Antibody variants against a DUF2764 domain-containing protein

A tryptophan near the start of a helix is the most distinctive residue of this site on the target, a DUF2764 domain-containing protein. The surface around it is mostly helical and mixes hydrophobic side chains with glutamates. The binder is an antibody Fv. All structures and outcomes described here are computed predictions, and none has been measured.

Target sequence: MYYALIASLPHLTLEKEPQISADSFREACRSTVSADEYDVLNALLQGSVKHPSTHSFAQRWFGAETQLRNAVATQRAQARGVDVKTFIRPHTGFLGWIETHVQEAFVADNPAEQERILDGARWQLAEDFIREDTFGFAKLAAYAVQLRLATRWNRMDDNTGRENLEKTITLNTESEAAAVN

Starting antibody: VH: EVQLVQSGAEVKKPGASVKVSCKASGYFSILDSIHWVRQAPGQGLEWIGGISVYYKVAKYRQKFQGRVTMTADTSTSTVYMELSSLRSEDTAVYYCARLVKPSSDESTFFTLGVWGQGTLVTVSS VL: DVQVTQSPSSLSASVGDRVTITCRSSQSLLYLGIINLLSWYLHKPGKAPQLLIYEASNRASGVPDRFSGSGSGTDFTLTISSLQPEDFATYYCMQLSQFPYTFGQGTKVEIK

The predicted pose of the binder on its target:
């Protein structure tokens, strides 16, 4: 139970600049959570696509993130007329709404808007995976995910003109861990 | 479950525009989308388009592209469909529908499961 | 666009009859090899469409056991095992595998 730590964390929204940095969050967590939990929080803050863990939040999150990336790869492969088979990764679990919302994200023609919608889905996944563990590790893990998303989104707004052009050219499907730093 | 309530019947002349509202009884989430479907007299159901309510990203059926605009006001939980350059063949009942998960099973895909009561739009001289 | 065709366009039946309506898609609706993205609706004049079947074969909440859906890929069937007075309506299949969402032309079920 992490009552005091959770109570000290600023509220996050996707659209607003976070009032806490990833480094400050790491520092607050490092002295409080276990070493294994800290490693999971770091993987989530970095946007890692997988991390070995027995924690139920981590297992659900990495399964869902892989499903989301597979659905994105499928959409992009269909648009290009290529075989997606080599880009599909195995994952645990299956959430039907991920498939629906990835389809809706690709209604947008603008790659930056596609990523904005996908980040909204990731935000909601993290929120849903808290379940009833509102004062435990799942809340901290969801916070790590949401902090990464809010930080990235607000950096994107500050550089929208340049980043929109770059994203349009690259079809922005690659690793998100490189984008957080 | 969230209910959808639409604005009342409209009578319009050819060349005019109509704007139909669809109000949800609760707040929209960041994942909600509202779709519009119409039925002209003696015809079947026809999908017009849909909007991702929070992101305000819309997709329209090709035949309506350029004449239809869908917008959302999240502060009032209301979505709008505006159809311009009306013709007599646009006489129809217009429905809004919410894309929902029809069961508690998390593997279930969303479908159009919650519908507004419909709005009759009559286009006549 | 994915085209969806229903058969028959209309039928007359008596209370207690078994009714079968078919729906054929121009492309497979079997997503990821596991889920058919097809829904069935009941529509009465002056009422909103009512979801009957989702994912080709699952009954929506509150839908009576006499309604069943079957089929996979491109060929789908809605069956009403014993027609009741309240079942006289127009029935539509709808595909949601890709935009634009498309409906069959409808099947009107009338009482003899």
């Amino acid at each position: 139970m992490y009552y005091a730590l959770i109570a000290s964390l600023p509220h996050l929204t996707l659209e607003k600049e976070p009032q806490i940095s990833a480094d400050s969050f790491r520092e607050a967590c490092r002295s409080t959570v276990s070493a294994d939990e800290y490693d999971v929080l770091n993987a989530l803050l970095q946007g890692s696509v997988k991390h070995p863990s027995t924690h139920s939040f981590a297992q659900r999150w990495f399964g869902a993130e892989t499903q989301l990336r597979n659905a994105v790869a499928t959409q992009r492969a269909q648009a290009r007329g290529v075989d997606v088979k080599t880009f599909i990764r195995p994952h645990t679990g299956f959430l039907g709404w991920i498939e629906t919302h990835v389809q809706e994200a690709f209604v947008a023609d603008n790659p930056a808007e596609q990523e904005r919608i996908l980040d909204g889905a990731r935000w909601q996944l993290a929120e849903d995976f808290i379940r009833e563990d509102t004062f435990g590790f799942a809340k901290l893990a969801a916070y790590a995910v949401q902090l990464r998303l809010a930080t990235r989104w607000n950096r994107m707004d500050d550089n929208t003109g340049r980043e929109n052009l770059e994203k349009t050219i690259t079809l922005n499907t690659e690793s998100e861990a490189a984008a957080v730093n | 479950e969230v209910q959808l309530v639409q604005s009342g019947a409209e009578v319009k002349k050819p060349g005019a525009s109509v704007k139909v509202s669809c109000k949800a009884s609760g707040y929209f989430s960041i994942l909600d989308s509202i779709h519009w479907v119409r039925q002209a007299p003696g015809q079947g159901l026809e999908w017009i388009g849909g909007i991702s309510v929070y992101y305000k990203v819309a997709k329209y059926r090709q035949k309506f592209q350029g004449r239809v605009t869908m917008t959302a006001d999240t502060s009032t939980s209301t979505v709008y469909m505006e159809l311009s350059s009306l013709r007599s063949e646009d006489t129809a009942v217009y429905y809004c529908a919410r894309l929902v998960k029809p069961s508690s099973d998390e593997s279930t895909f969303f479908t159009l499961g919650v519908w507004g009561q419909g709005t009759l739009v009559t286009v006549s001289s | 666009d994915v085209q969806v065709t229903q058969s028959p366009s209309s039928l007359s039946a008596s209370v207690g009859d078994r009714v079968t309506i078919t729906c054929r898609s121009s492309q497979s609706l079997l997503y990821l090899g596991i889920i058919n993205l097809l829904s069935w609706y009941l529509h009465k004049p002056g009422k909103a469409p009512q979801l009957l079947i989702y994912e080709a074969s699952n009954r929506a909440s509150g839908v009576p056991d006499r309604f069943s859906g079957s089929g996979s890929g491109t060929d789908f069937t809605l069956t009403i095992s014993s027609l009741q007075p309240e079942d006289f309506a127009t029935y539509y299949c709808m595909q949601l595998s890709q935009f634009p969402y498309t409906f069959g032309q409808g099947t009107k079920v009338e009482i003899k």

Antibody residues are marked HC (heavy chain) or LC (light chain), and unmarked residues belong to the target. Numbering runs sequentially along each chain and follows no antibody scheme. Each mutant is made from, and compared with, the best design so far, called the parent sequence.

HC Ser52Leu in CDR-H2, together with HC Thr108Ser in CDR-H3, is strongly favored by the calculation. HC Ser52 has no lasting contact, whereas the leucine rests against target Glu104 and Ile117. HC position 108 only grazes Gly96 and Trp97 with either side chain. Nearby, HC His35 gains a hydrogen bond to Glu104 and the HC Phe110 backbone gains one to Thr100, while some contact with His101 and Gly96 is lost. Leucine filling an empty space is the likeliest explanation, though the changes are not tested separately. Both enter the parent sequence.

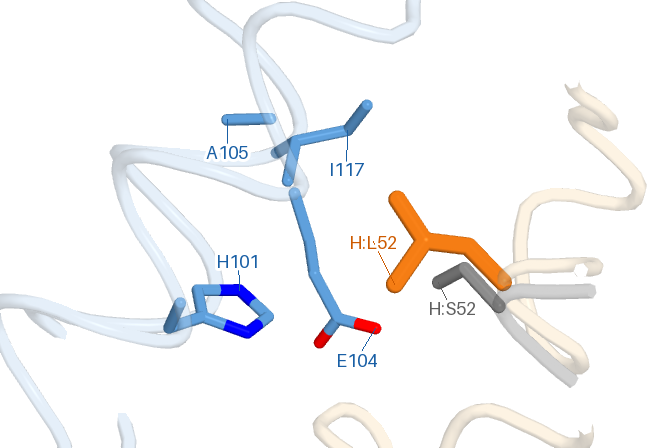
HC Ser52Leu beside target His101, Glu104, Ala105 and Ile117, with the old side chain gray, the new one orange and target residues blue. These views use one predicted model apiece and draw its polar contacts as dashes; the text counts only contacts that most of the models share.

For HC Tyr55Arg in CDR-H2 with HC Ser107Leu in CDR-H3, the predicted effect is negative. The arginine keeps the tyrosine's packing against Arg116, Ile117 and Trp153 and adds a salt bridge to Glu113. However, it loses the hydrogen bond to the Arg116 backbone and brings a positive charge close to that residue's own, which may outweigh the bridge. HC Leu107 reaches Phe94, but LC Ile35 loses its contact there.

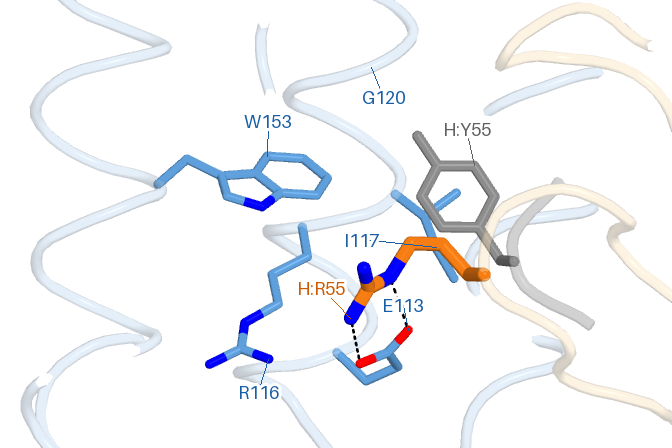
HC Tyr55Arg with target Glu113, Arg116, Ile117 and Trp153.

The HC Leu52Tyr mutant is far less likely to bind, by the model. No reliable pose emerges, so the tyrosine's contacts are unknown. Its ring is plausibly too large for the space that leucine occupies against Glu104 and Ile117.

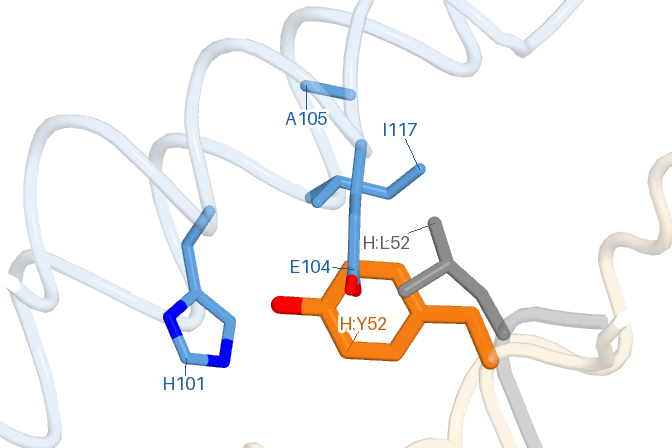
HC Leu52Tyr with target His101, Glu104 and Ile117.

Pairing HC Ser33Asp in CDR-H1 with HC Lys59Arg in CDR-H2 is strongly disfavored by the calculation. The serine's hydrogen bond to Glu104 gives way to a carboxylate facing a carboxylate, and HC His35 also loses its bond to that glutamate. HC Arg59 stays on Val107 and forms a salt bridge with Glu104. Repulsion from the aspartate is the more probable cause, although the arginine may share the blame.

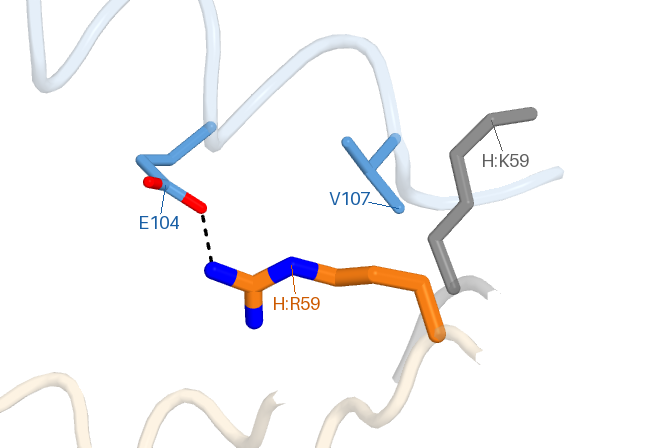
HC Lys59Arg with target Glu104 and Val107.

LC Ile35Phe in CDR-L1 and LC Ser97Phe in CDR-L3 together have a positive predicted effect. Their partners stay the same: LC position 35 lies against Phe94 in a target loop, and LC position 97 keeps its backbone hydrogen bond to Gln103. The larger rings may cover the surface more fully, but the contacts do not explain the gain or assign it to either change. Both are carried forward.

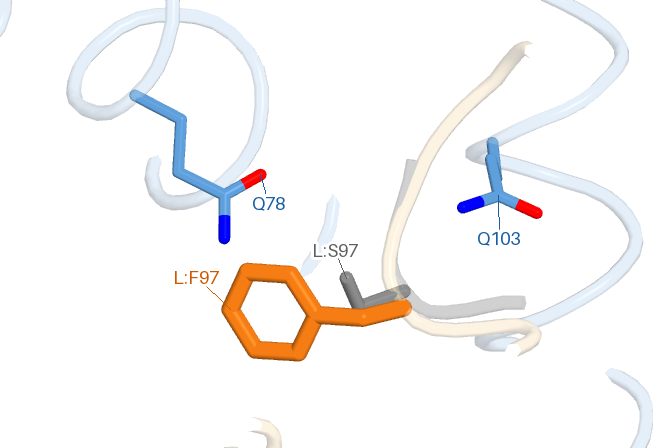
LC Ser97Phe with target Gln78 and Gln103.

HC Leu31Glu, in CDR-H1, has a large negative predicted effect. The leucine nestles among Trp97, His101, Ala121 and Gln124, and of these the glutamate retains only Trp97. The change probably costs hydrophobic packing and also places a charge where it has no partner.

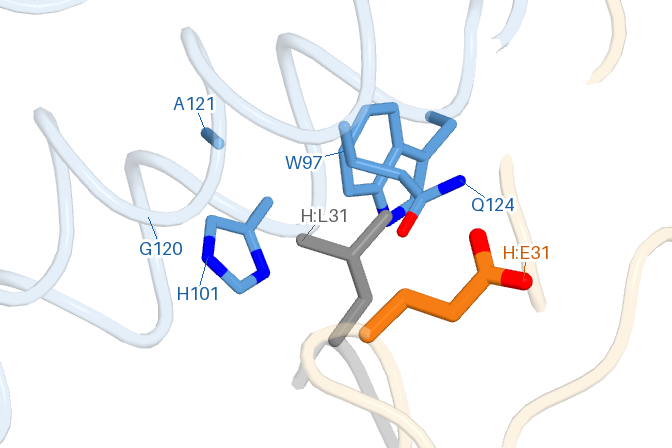
HC Leu31Glu with target Trp97, His101, Ala121 and Gln124.

With HC Lys59Ile and LC Phe97Tyr, the prediction is essentially unchanged. Isoleucine leans on Val107 as lysine does, suggesting that this contact uses the hydrocarbon part of the side chain and needs no charge. The tyrosine keeps the backbone bond to Gln103 and adds a hydrogen bond to Gln78, with no net benefit for the pair. Neither change is kept.

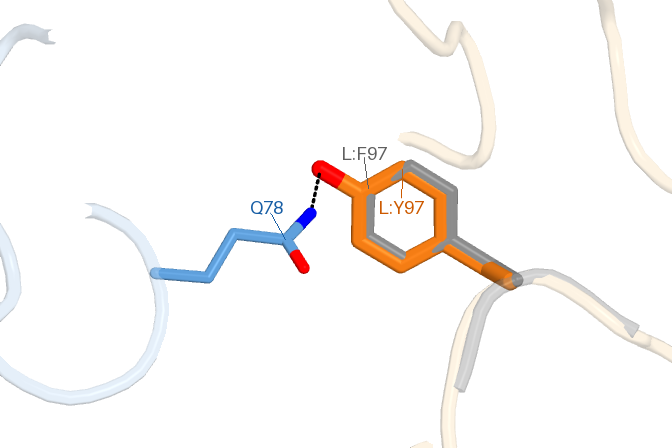
LC Phe97Tyr with target Gln78.

HC Phe110Tyr in CDR-H3, combined with LC Tyr101Arg in CDR-L3, is neither favored nor disfavored by the calculation. HC Tyr110 reproduces the phenylalanine's contacts with Trp97 and Thr100. LC Arg101 preserves a hydrogen bond to Gln103 and adds a salt bridge to Glu104, whose value may be offset by the cost of stripping water from the charges. The parent sequence stands.

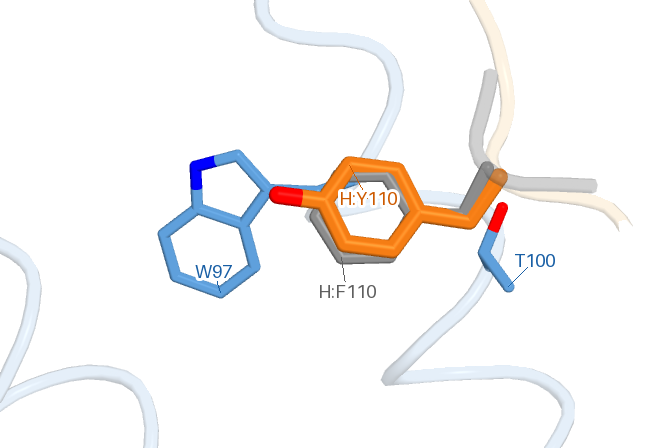
HC Phe110Tyr with target Trp97 and Thr100.

HC Tyr55Leu makes binding much less likely, by the model. Leucine still meets Ile117 and Trp153 but gives up both the packing against Arg116 and the hydrogen bond to its backbone. Nearby HC Val57 also comes away from Val107 and Ala108. Taken with the arginine mutant, this suggests that a long, uncharged aromatic side chain helps seat CDR-H2.

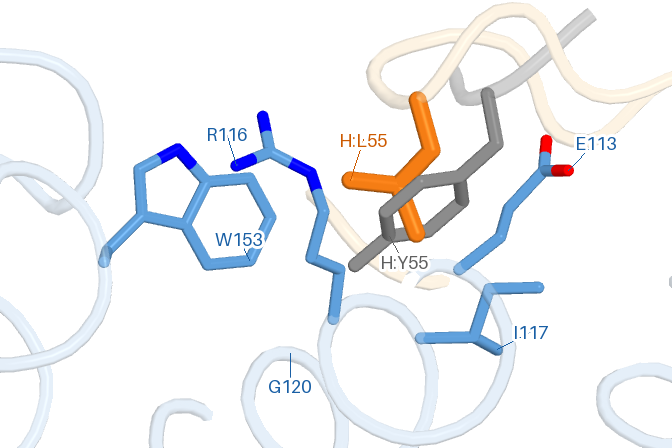
HC Tyr55Leu with target Arg116, Ile117 and Trp153.

The mutant carrying HC Leu31Trp and, in CDR-L1, LC Tyr31Asn is heavily disfavored by the calculation. The tryptophan touches Trp97, His101 and Gln124 but misses Ala121. The short asparagine loses the tyrosine's packing against Thr74 and Glu99 and its hydrogen bond to Glu99, and the LC Phe97 backbone lets go of Gln103. Either change could account for the decline.

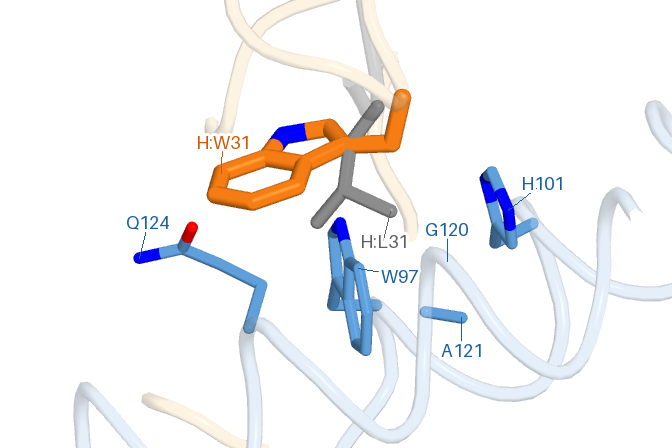
HC Leu31Trp with target Trp97, His101, Ala121 and Gln124.

HC Leu52Ile is about neutral in the calculation and is not adopted. Isoleucine stays against Glu104 but no longer reaches Ile117, and HC Val57 slips off Val107. A medium-sized aliphatic side chain seems to matter more here than its exact branching or its contact with Ile117.

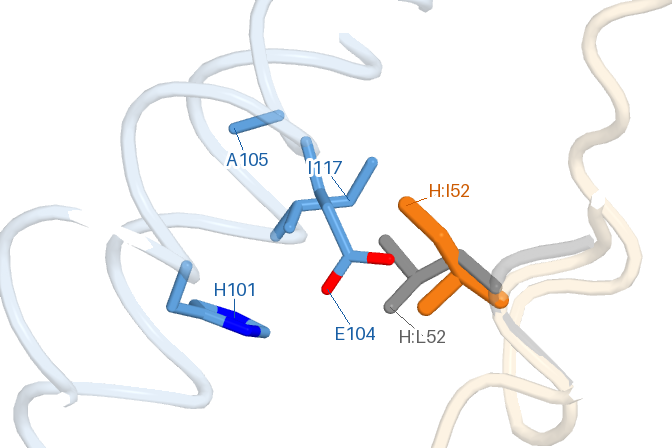
HC Leu52Ile with target His101, Glu104 and Ile117.

HC Phe110Pro is favored by the calculation and joins the parent sequence. Proline keeps the packing against Trp97 and Thr100, and the neighboring HC Phe109 now settles on Gly96. The backbone hydrogen bond to Thr100 disappears, as do the bonds from HC His35 to Glu104 and from LC Tyr101 to Gln103, so the contacts alone do not explain the gain. Proline restricts the backbone and may hold CDR-H3 in a shape that suits the helix.

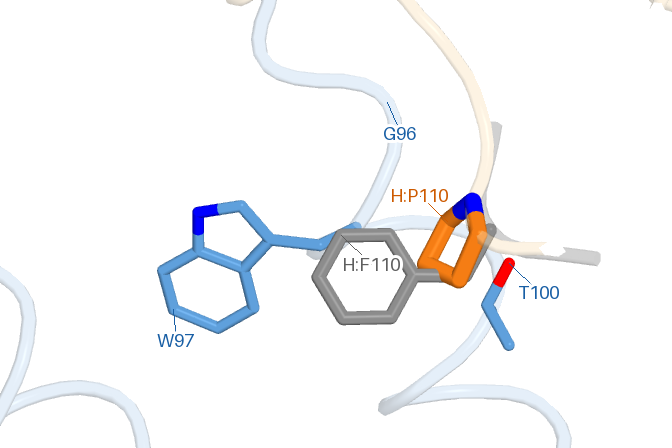
HC Phe110Pro with target Gly96, Trp97 and Thr100.

HC Glu106Pro in CDR-H3 with LC Phe99Lys in CDR-L3 has no appreciable predicted effect. The proline gives up contact with Leu95 and a salt bridge to Arg131 but preserves the main-chain hydrogen bond with Gly96. The lysine trades packing across Gln103, Glu104 and Val107 for a salt bridge to Glu104. Either the gains and losses cancel or these side chains contribute little. The parent sequence is retained.

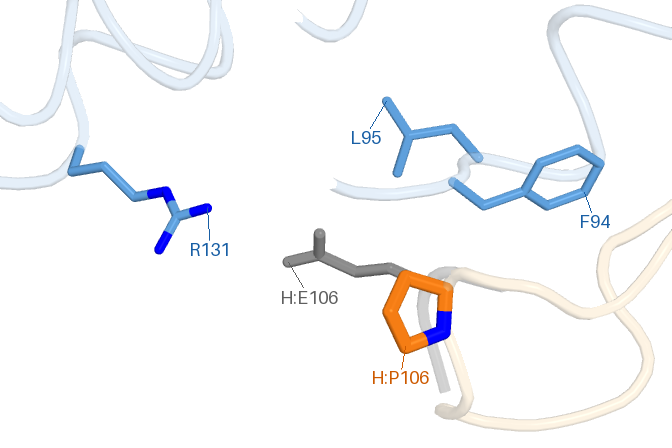
HC Glu106Pro with target Phe94, Leu95 and Arg131.

The predicted effect of HC Leu52Thr with HC Leu99Tyr, the latter in CDR-H3, is strongly negative. In the parent sequence, HC Leu52 fits against His101, Glu104 and Ile117, while HC Leu99 just brushes Thr100 and Glu104. The model cannot place the mutant with confidence, so any reason is tentative: threonine may be too small and polar for its space, or tyrosine may crowd the helix.

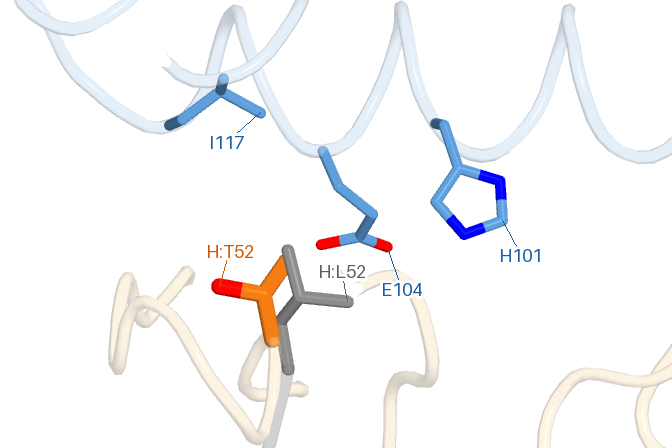
HC Leu52Thr with target His101, Glu104 and Ile117.

HC Ser107Gly leaves the antibody about as likely to bind, by the model, and is not taken up. Serine only skims Phe94 and Gly96, and glycine is similarly loose against these and Leu95, so there is apparently little interaction to lose.

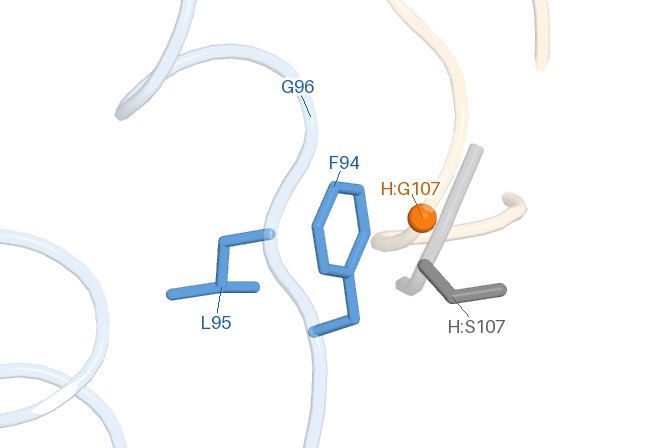
HC Ser107Gly with target Phe94, Leu95 and Gly96.

The best design overall carries HC Ser52Leu, HC Thr108Ser, HC Phe110Pro, LC Ile35Phe and LC Ser97Phe. The calculation strongly favors it over the starting antibody and predicts its interface with confidence.

Final antibody: VH: EVQLVQSGAEVKKPGASVKVSCKASGYFSILDSIHWVRQAPGQGLEWIGGILVYYKVAKYRQKFQGRVTMTADTSTSTVYMELSSLRSEDTAVYYCARLVKPSSDESSFPTLGVWGQGTLVTVSS VL: DVQVTQSPSSLSASVGDRVTITCRSSQSLLYLGIFNLLSWYLHKPGKAPQLLIYEASNRASGVPDRFSGSGSGTDFTLTISSLQPEDFATYYCMQLFQFPYTFGQGTKVEIK

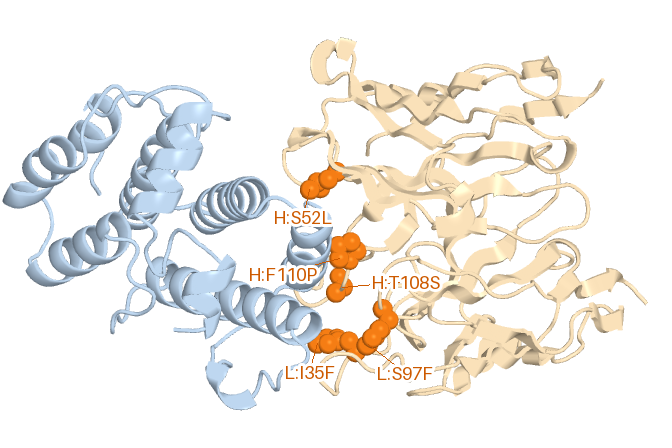
The whole final complex, with the target pale blue, the antibody pale orange and the side chains that differ from the start as orange spheres.

Against this target, the predictions favor well-fitted, uncharged side chains on the helices. The clearest preferences are leucine at HC 31 against Trp97, His101 and Ala121, leucine or isoleucine at HC 52 against Glu104, and tyrosine at HC 55 along Arg116, Ile117 and Trp153. Proline is preferred to an aromatic residue at HC 110, over Trp97 and Thr100. On evidence from paired changes only, the predictions also favor serine at HC 33 bonding to Glu104, tyrosine at LC 31 on Glu99, and phenylalanines at LC 35 and LC 97. HC 59, HC 106 and HC 107 appear more tolerant.

The model argues against an acid at HC 31 or next to Glu104, a bulky ring at HC 52, and a shorter or positively charged side chain at HC 55. No mutant that adds a salt bridge to Glu104 or Glu113 improves on its parent sequence, although each carries another change as well. Despite the glutamates in this site, the predictions reward close fit more than added charge.